Q: What surface does this nanobody cover on its target, an HTH gntR-type domain-containing protein from Bacillota?

The target sequence is: MQWKLTDDRPIWTQLTEQLTERIVSGVYPLGSRMPSVRDLAAQAGVNPNTMQRALAQLETDGLVATNRTAGRTVTENADAVEHVRLSLAEDKMELYVSGMATLGYTETQAAQMLLNRRKG

The starting binder is: QVQLQESGGGLVQPGGSLRLSCAASGFPVSKADPYWVRQAPEKGLEWVSTIMKRGGKTYYKDSVKGRFTVSRDNAKNTLYLQMNSLKPEDAAQYYCAARLFTGGIAFTYRGQGTQVTVSS

Structure prediction before any mutation:
């Protein structure tokens, strides 16, 4: 996965989302050691303080934990990852519904349009 | 201002029950995905349960399934955790948290916590 940062939202929230996706997809496996704050910041081209804020959010979400000897590790709790995957899916649906509403579609109409896209 | 205030913790014998409450202010709980996390001494934060805003779908850590029930009362703007058949391993500081997705940005807020102690 590549980092994709835009200027229309706070950088740390975009980092939080993209780090979460790496955990959910298994790029960072359950129980594995996270790259350092400095390594992640360098990879993303951001200030280390901004990356630290994003990682702190992941700790609040229960996706990473600080270990006194191993630094930061990904949770071993698969259920915590699954509930977060569902939360991300809800976010994507909210963005879709909100975007379609600006075009004048109701949520029901937007849902039907998704169904109509599928291959028969 | 967003505020989460937990209550209902205390001392209970193994097999006993407690009901935790989390009063939310500054946002409607119906628009959030509120959840419970806990922290035992010398452990990281552990996700316990979530209730999703859409459809009220609930999720639980495996070790609490069937014993804990998360719910919400939108009129009182309050989240609940009913904990039955409590075990010594459930003893922890319990925190209410809420994930808000507004304007394409997700924020997480967490309260100060309430202590649950399980001892014979």
């Amino acid at each position: 996965m590549q980092w994709k940062l835009t200027d229309d939202r706070p950088i740390w929230t975009q980092l939080t989302e993209q780090l979460t996706e790496r955990i959910v997809s298994g790029v960072y496996p359950l129980g594995s050691r996270m790259p350092s704050v400095r390594d992640l910041a360098a990879q993303a081209g951001v200030n280390p303080n901004t990356m630290q804020r994003a990682l702190a959010q992941l700790e609040t979400d229960g996706l990473v934990a600080t270990n006194r000897t191993a630094g930061r590790t990904v949770t071993e709790n698969a259920d915590a990852v699954e509930h977060v995957r569902l939360s991300l899916a809800e976010d994507k649906m909210e963005l879709y519904v909100s975007g379609m509403a600006t075009l004048g579609y109701t949520e029901t109409q937007a849902a039907q349009m998704l169904l109509n896209r599928r291959k028969g | 201002q967003v505020q989460l205030q937990e209550s209902g913790g205390g001392l209970v014998q193994p097999g006993g029950s407690l009901r935790l409450s989390c009063a939310a202010s500054g946002f409607p709980v119906s628009k959030a995905d509120p959840y419970w996390v806990r922290q035992a001494p010398e452990k990281g934060l552990e996700w316990v349960s979530t209730i999703m805003k859409r459809g009220g779908k609930t999720y639980y850590k495996d070790s609490v399934k069937g014993r804990f029930t998360v719910s919400r009362d939108n009129a009182k703007n309050t989240l609940y955790l009913q904990m039955n058949s409590l075990k010594p391993e459930d003893a922890a500081q319990y925190y209410c948290a809420a994930r808000l997705f507004t304007g394409g940005i997700a924020f997480t807020y967490r309260g100060q916590g309430t202590q649950v102690t399980v001892s014979s």

A: A mostly helical surface, spanning the target's Trp12, a polar patch around its Asp61, and its acid-rich stretch from Asp79 to Leu95. All structures and binding effects here are computed, not measured. Each mutant is compared with the parent sequence, meaning the best binder so far.

Q: Does p.Ala106Tyr make a stronger binder or a weaker one?

A: A far weaker one, by prediction. Ala106 in CDR3 only grazes target Thr13. Tyrosine may be too bulky here, but the mutant has no reliable pose to show it.

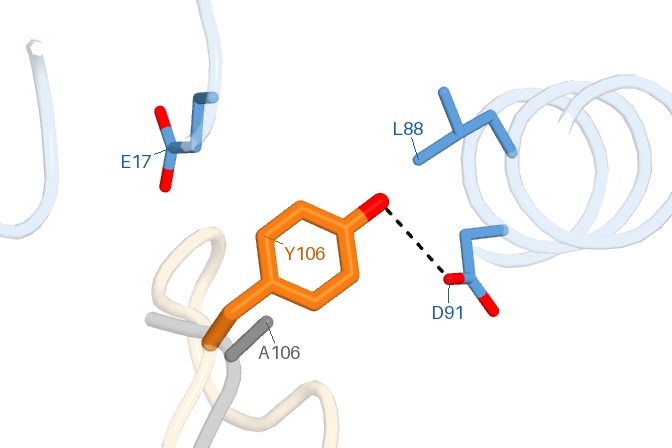
Binder p.Ala106Tyr, old side chain gray and new orange, with target Glu17, Leu88 and Asp91 in blue. In every panel, a dashed line is a polar contact in that particular model; the description keeps to bonds found in a majority of the models.

Q: Would p.Arg54Trp, p.Arg99Trp and p.Thr108Ser together loosen the hold?

A: Yes, the predicted hold loosens. In the parent sequence, Arg54 in CDR2 rests on target Glu90, while in CDR3 Arg99 forms a salt bridge with target Asp91 and Thr108 hydrogen-bonds to target Gln57 and Asp61. Removing positive charge beside acids plausibly hurts, though the mutant's placement is uncertain.

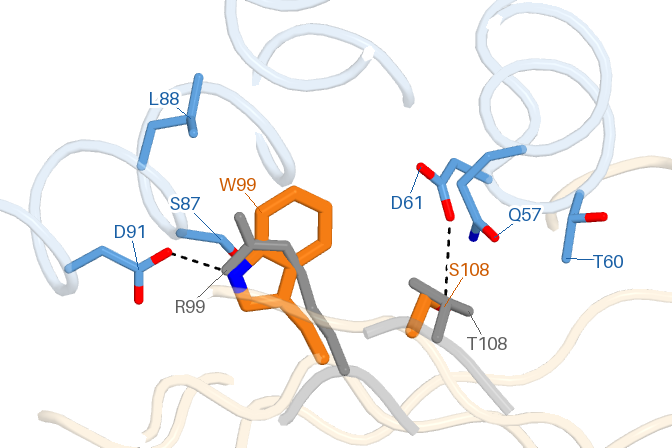
Binder p.Arg99Trp and p.Thr108Ser with target Gln57, Asp61 and Asp91.

Q: Is p.Gly104Glu likely to make the binder stickier?

A: No, it is predicted to be less sticky. Gly104 in CDR3 just brushes target Arg9 and Leu95. Glutamate adds bulk and charge and restricts the backbone, but no dependable structure shows which matters.

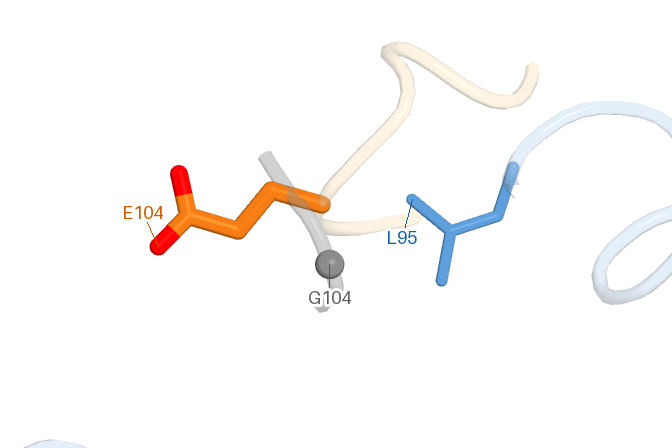
Binder p.Gly104Glu with target Leu95.

Q: True or false: p.Phe107Ile would favor binding.

A: True in the model, and this becomes the parent sequence. Phe107 in CDR3 lies against target Trp12, whereas isoleucine makes no lasting contact, and binder Asp33 now sits near the like-charged target Glu90. These contacts do not explain the gain.

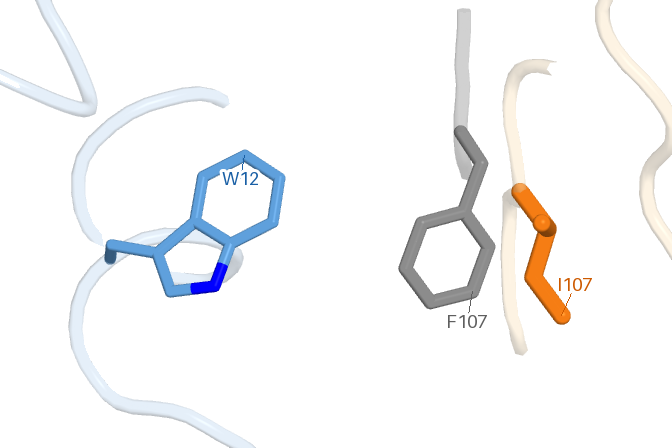
Binder p.Phe107Ile with target Trp12.

Q: Would a mutant with p.Asp33Asn, p.Thr58Lys and p.Ala106Tyr bind better or worse?

A: Worse, by prediction. Asn33 in CDR1 keeps the hydrogen bond to target Ser87 and adds one to target Glu90, position 58 stays out of contact, and Tyr106 reaches target Glu17 and Asp91. However, binder Phe101 loses its packing on target Asp91 and Leu95, which may outweigh the additions.

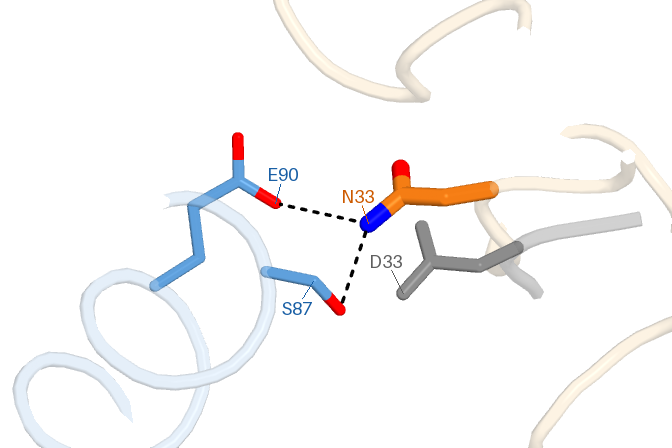
Binder p.Asp33Asn with target Ser87 and Glu90.

Q: Which describes p.Arg54Gly with p.Tyr59Val, stronger or weaker?

A: Far weaker, as modelled. In the parent's CDR2, Arg54 meets target Glu90 and Tyr59 covers target Asp79, Glu82 and His83. Smaller residues probably surrender that coverage, although no trustworthy pose emerges.

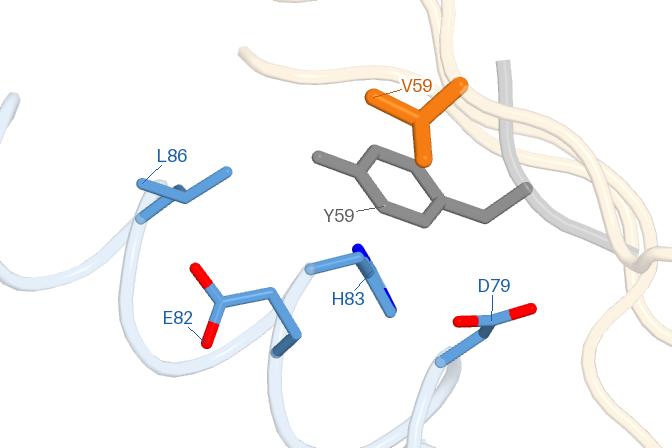
Binder p.Tyr59Val with target Asp79, Glu82, His83 and Leu86.

Q: Would you expect p.Tyr35Leu, p.Arg99His and p.Phe101Ile to loosen the grip?

A: Yes, the computed grip loosens greatly. Position 35 in CDR1 shifts from target Thr60 to Asp61, and Ile101 still contacts target Asp91 and Leu95, adding Glu94. His99 hydrogen-bonds to target Asp91 where arginine makes a salt bridge. Losing that charge pair is a plausible cause, but it is not isolated.

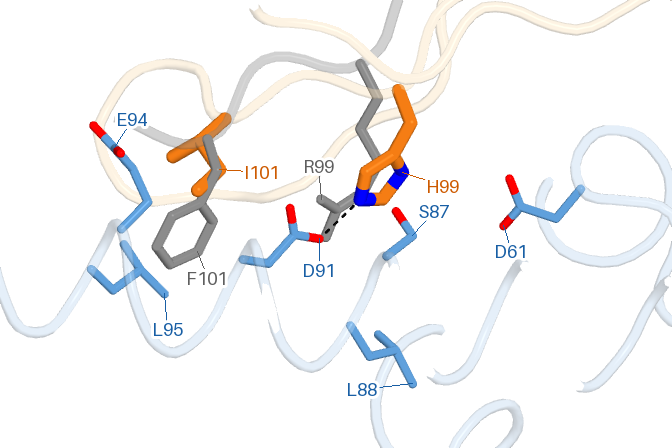
Binder p.Phe101Ile and p.Arg99His with target Asp91, Glu94 and Leu95.

Q: Are p.Lys53Arg and p.Leu100Ile likely to make it stickier?

A: Yes, it is predicted to be stickier, and both join the parent sequence. Lys53 in CDR2 scarcely reaches the target, whereas Arg53 lies along target Glu90 and forms a salt bridge with target Asp91. Binder Arg54 also gains a salt bridge to target Glu90. Position 100 makes no stable contact either way, so arginine's broad charged tip seems the likelier contributor.

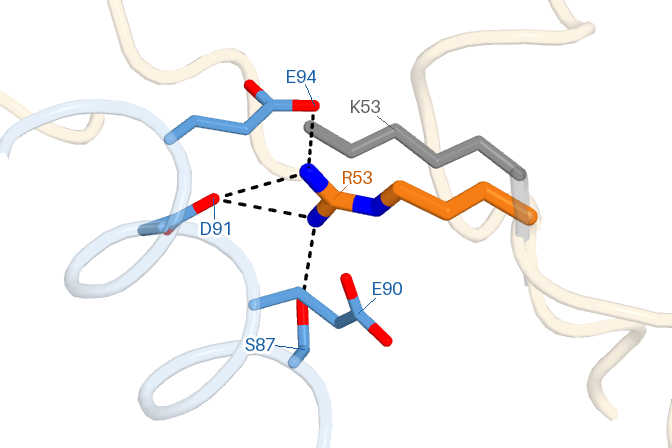
Binder p.Lys53Arg with target Glu90 and Asp91.

Q: True or false: p.Arg54Gly with p.Phe101Tyr would favor binding.

A: False; the pair is expected to disfavor it. Glycine gives up the packing and salt bridge with target Glu90, and Tyr101 loses phenylalanine's contacts with target Asp91 and Leu95. Either loss could matter.

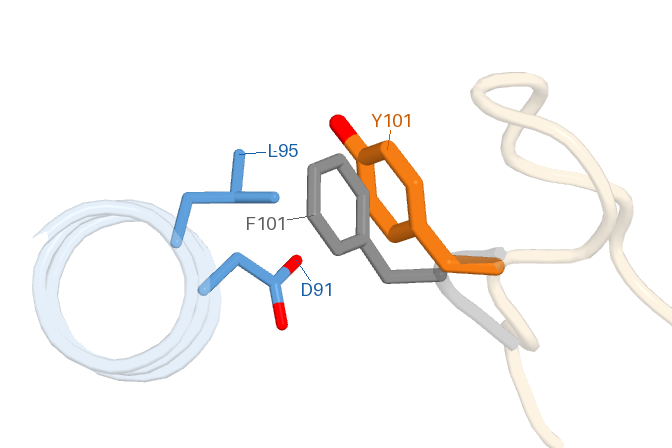
Binder p.Phe101Tyr with target Asp91 and Leu95.

Q: Would p.Arg53His bind better or worse than the parent sequence?

A: Far worse, in the prediction. Histidine still touches target Glu90 but lacks the salt bridge to target Asp91, and binder Thr108 stops packing against target Gln57. Being shorter and mostly neutral, histidine probably cannot supply the charge this site rewards.

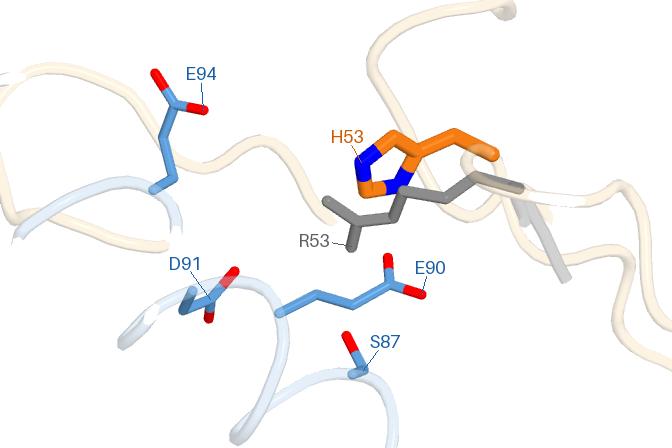
Binder p.Arg53His with target Glu90 and Asp91.

Q: Do p.Arg53Tyr, p.Gly104Phe and p.Ile107Leu give a stronger or weaker binder?

A: A much weaker one, as computed. Tyr53 hydrogen-bonds to target Glu94, Phe104 meets target Asp8 and Arg9, and Leu107 touches target Trp12, as isoleucine does in this parent. But the salt bridges from binder positions 53 and 54 vanish, and the new contacts apparently cannot compensate.

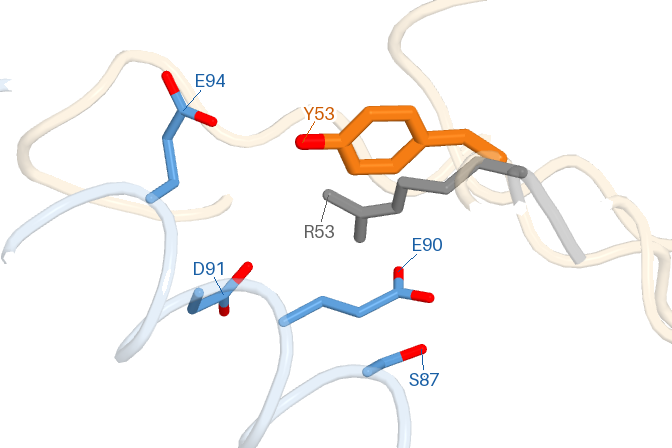
Binder p.Arg53Tyr with target Glu90, Asp91 and Glu94.

Q: Would p.Asp33Ser loosen the hold?

A: Yes, the predicted hold loosens sharply. Aspartate nestles against target Ser87 and hydrogen-bonds to it, while serine bonds to target Glu90 instead. Binder Arg54 switches its salt bridge from target Glu90 to Glu94, suggesting that Asp33 helps align its neighbours.

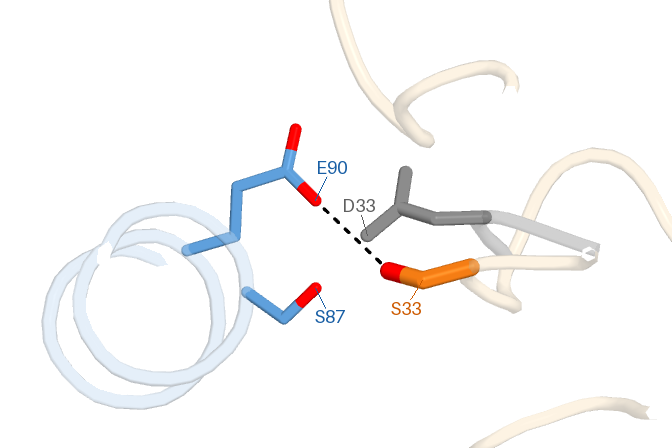
Binder p.Asp33Ser with target Ser87 and Glu90.

Q: Should p.Met52Tyr, p.Arg53Gln and p.Arg54Asn make the binder stickier?

A: No, far less sticky, by prediction. The parent's Met52 sits against target His83, Leu86 and Ser87, and its arginines pair with target Asp91 and Glu90. Neutral amides cannot form those salt bridges, though the mutant's own contacts are unresolved.

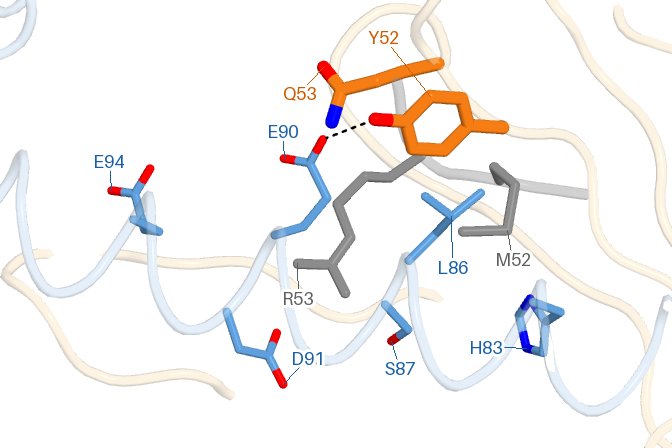
Binder p.Met52Tyr and p.Arg53Gln with target His83, Leu86, Glu90 and Asp91.

Q: True or false: p.Arg54Tyr with p.Ile107Asp would favor binding.

A: False; modelled binding declines. Tyr54 trades the salt bridge for hydrogen bonds to target Glu90 and Glu94, and reaches target Met93. Asp107 leaves target Trp12, an unlikely partner for a carboxylate, and binder Tyr35 loses its bonds to target Thr60 and Asp61. Either substitution could be responsible.

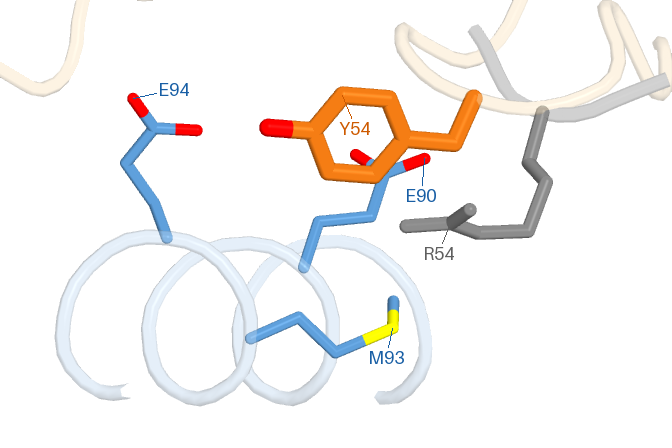
Binder p.Arg54Tyr with target Glu90, Met93 and Glu94.

Q: Is binding better or worse with p.Tyr59Met, p.Phe101Leu and p.Thr108Tyr?

A: Better, as predicted, and all three carry forward. Met59 keeps target Asp79, Glu82 and His83 but drops Leu86, while Leu101 retains target Asp91 and Leu95. Tyr108 exchanges threonine's hydrogen bonds to target Gln57 and Asp61 for packing on target Trp12 and Gln57. That aromatic contact may help, as may a new salt bridge from binder Lys57 to target Glu82.

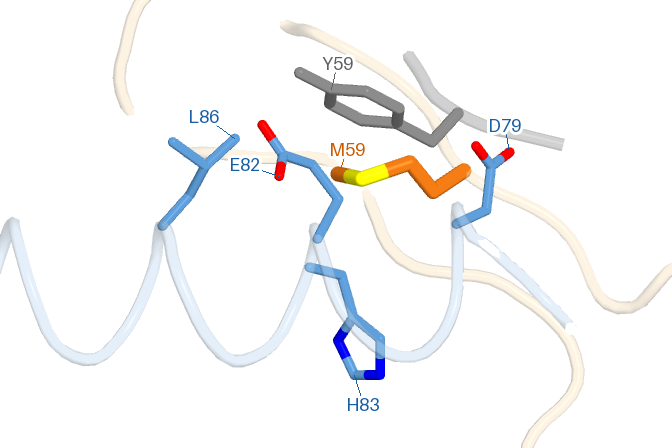
Binder p.Tyr59Met with target Asp79, Glu82, His83 and Leu86.

Q: Is a mutant with p.Pro34Leu, p.Met59Tyr and p.Leu101Phe stronger or weaker?

A: Stronger in the model, so it becomes the parent sequence. The restored Tyr59 and Phe101 touch the same target residues as the side chains they replace. Position 34 in CDR1 has no persistent contact before or after, but neighbouring Tyr35 gains packing on target Asp61 and His83. Replacing proline may let the loop settle differently, though that substitution is not tested alone.

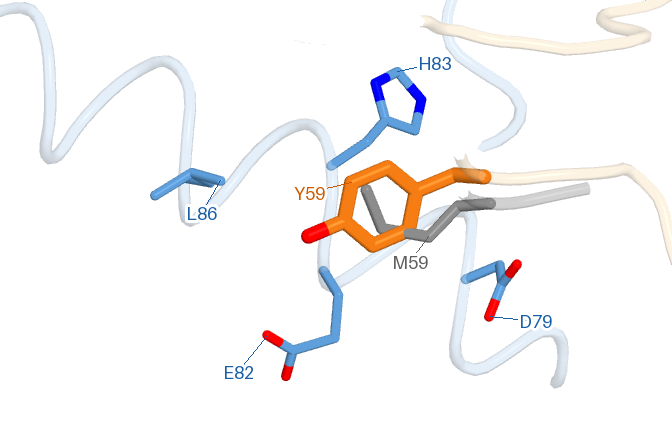
Binder p.Met59Tyr with target Asp79, Glu82, His83 and Leu86.

Q: Would p.Met52Ile, p.Phe101Tyr and p.Tyr108Leu loosen the grip?

A: Yes, it is predicted to loosen. Ile52 keeps methionine's partners, but Tyr101 loses target Leu95, and Leu108 rests on target Gln57 and Thr60 without reaching Trp12. Reduced nonpolar contact is a reasonable explanation.

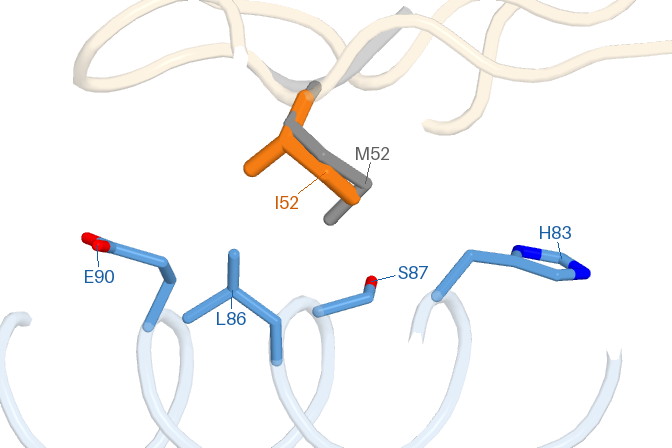
Binder p.Met52Ile with target His83, Leu86 and Ser87.

Q: Which design comes out best overall?

A: The one carrying p.Pro34Leu, p.Lys53Arg, p.Leu100Ile, p.Phe107Ile and p.Thr108Tyr. It is predicted to bind far better than the start, with a confidently modelled interface.

Its sequence is: QVQLQESGGGLVQPGGSLRLSCAASGFPVSKADLYWVRQAPEKGLEWVSTIMRRGGKTYYKDSVKGRFTVSRDNAKNTLYLQMNSLKPEDAAQYYCAARIFTGGIAIYYRGQGTQVTVSS

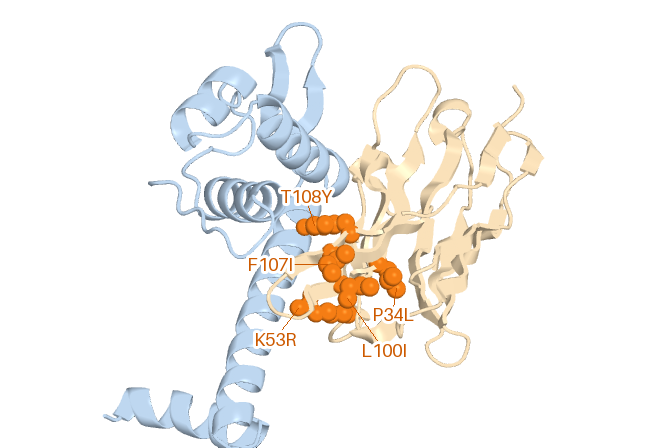
The final complex, target pale blue and binder pale orange, with side chains that differ from the start as orange spheres.

Q: What does this target want from a binder?

A: The predictions favor long, positive side chains facing its acids: Arg53 and Arg99 at target Asp91, and Arg54 at target Glu90 and Glu107. The evidence is most direct for Arg53. They also favor nonpolar packing, with Met52 and Tyr59 around target His83, phenylalanine or leucine at 101 against target Leu95, and Tyr108 on target Trp12. Framework Trp47 adds packing, while Asp33 and Tyr35 hydrogen-bond to target Ser87 and Asp61, respectively. Isoleucine is preferred to phenylalanine at binder position 107, for unclear reasons.

The predictions disfavor serine at binder position 33, histidine at 53, glutamate at 104 and tyrosine at 106. Combined substitutions also argue, less directly, against tyrosine at 101, aspartate at 107, and removing the positive charge at 54 or 99.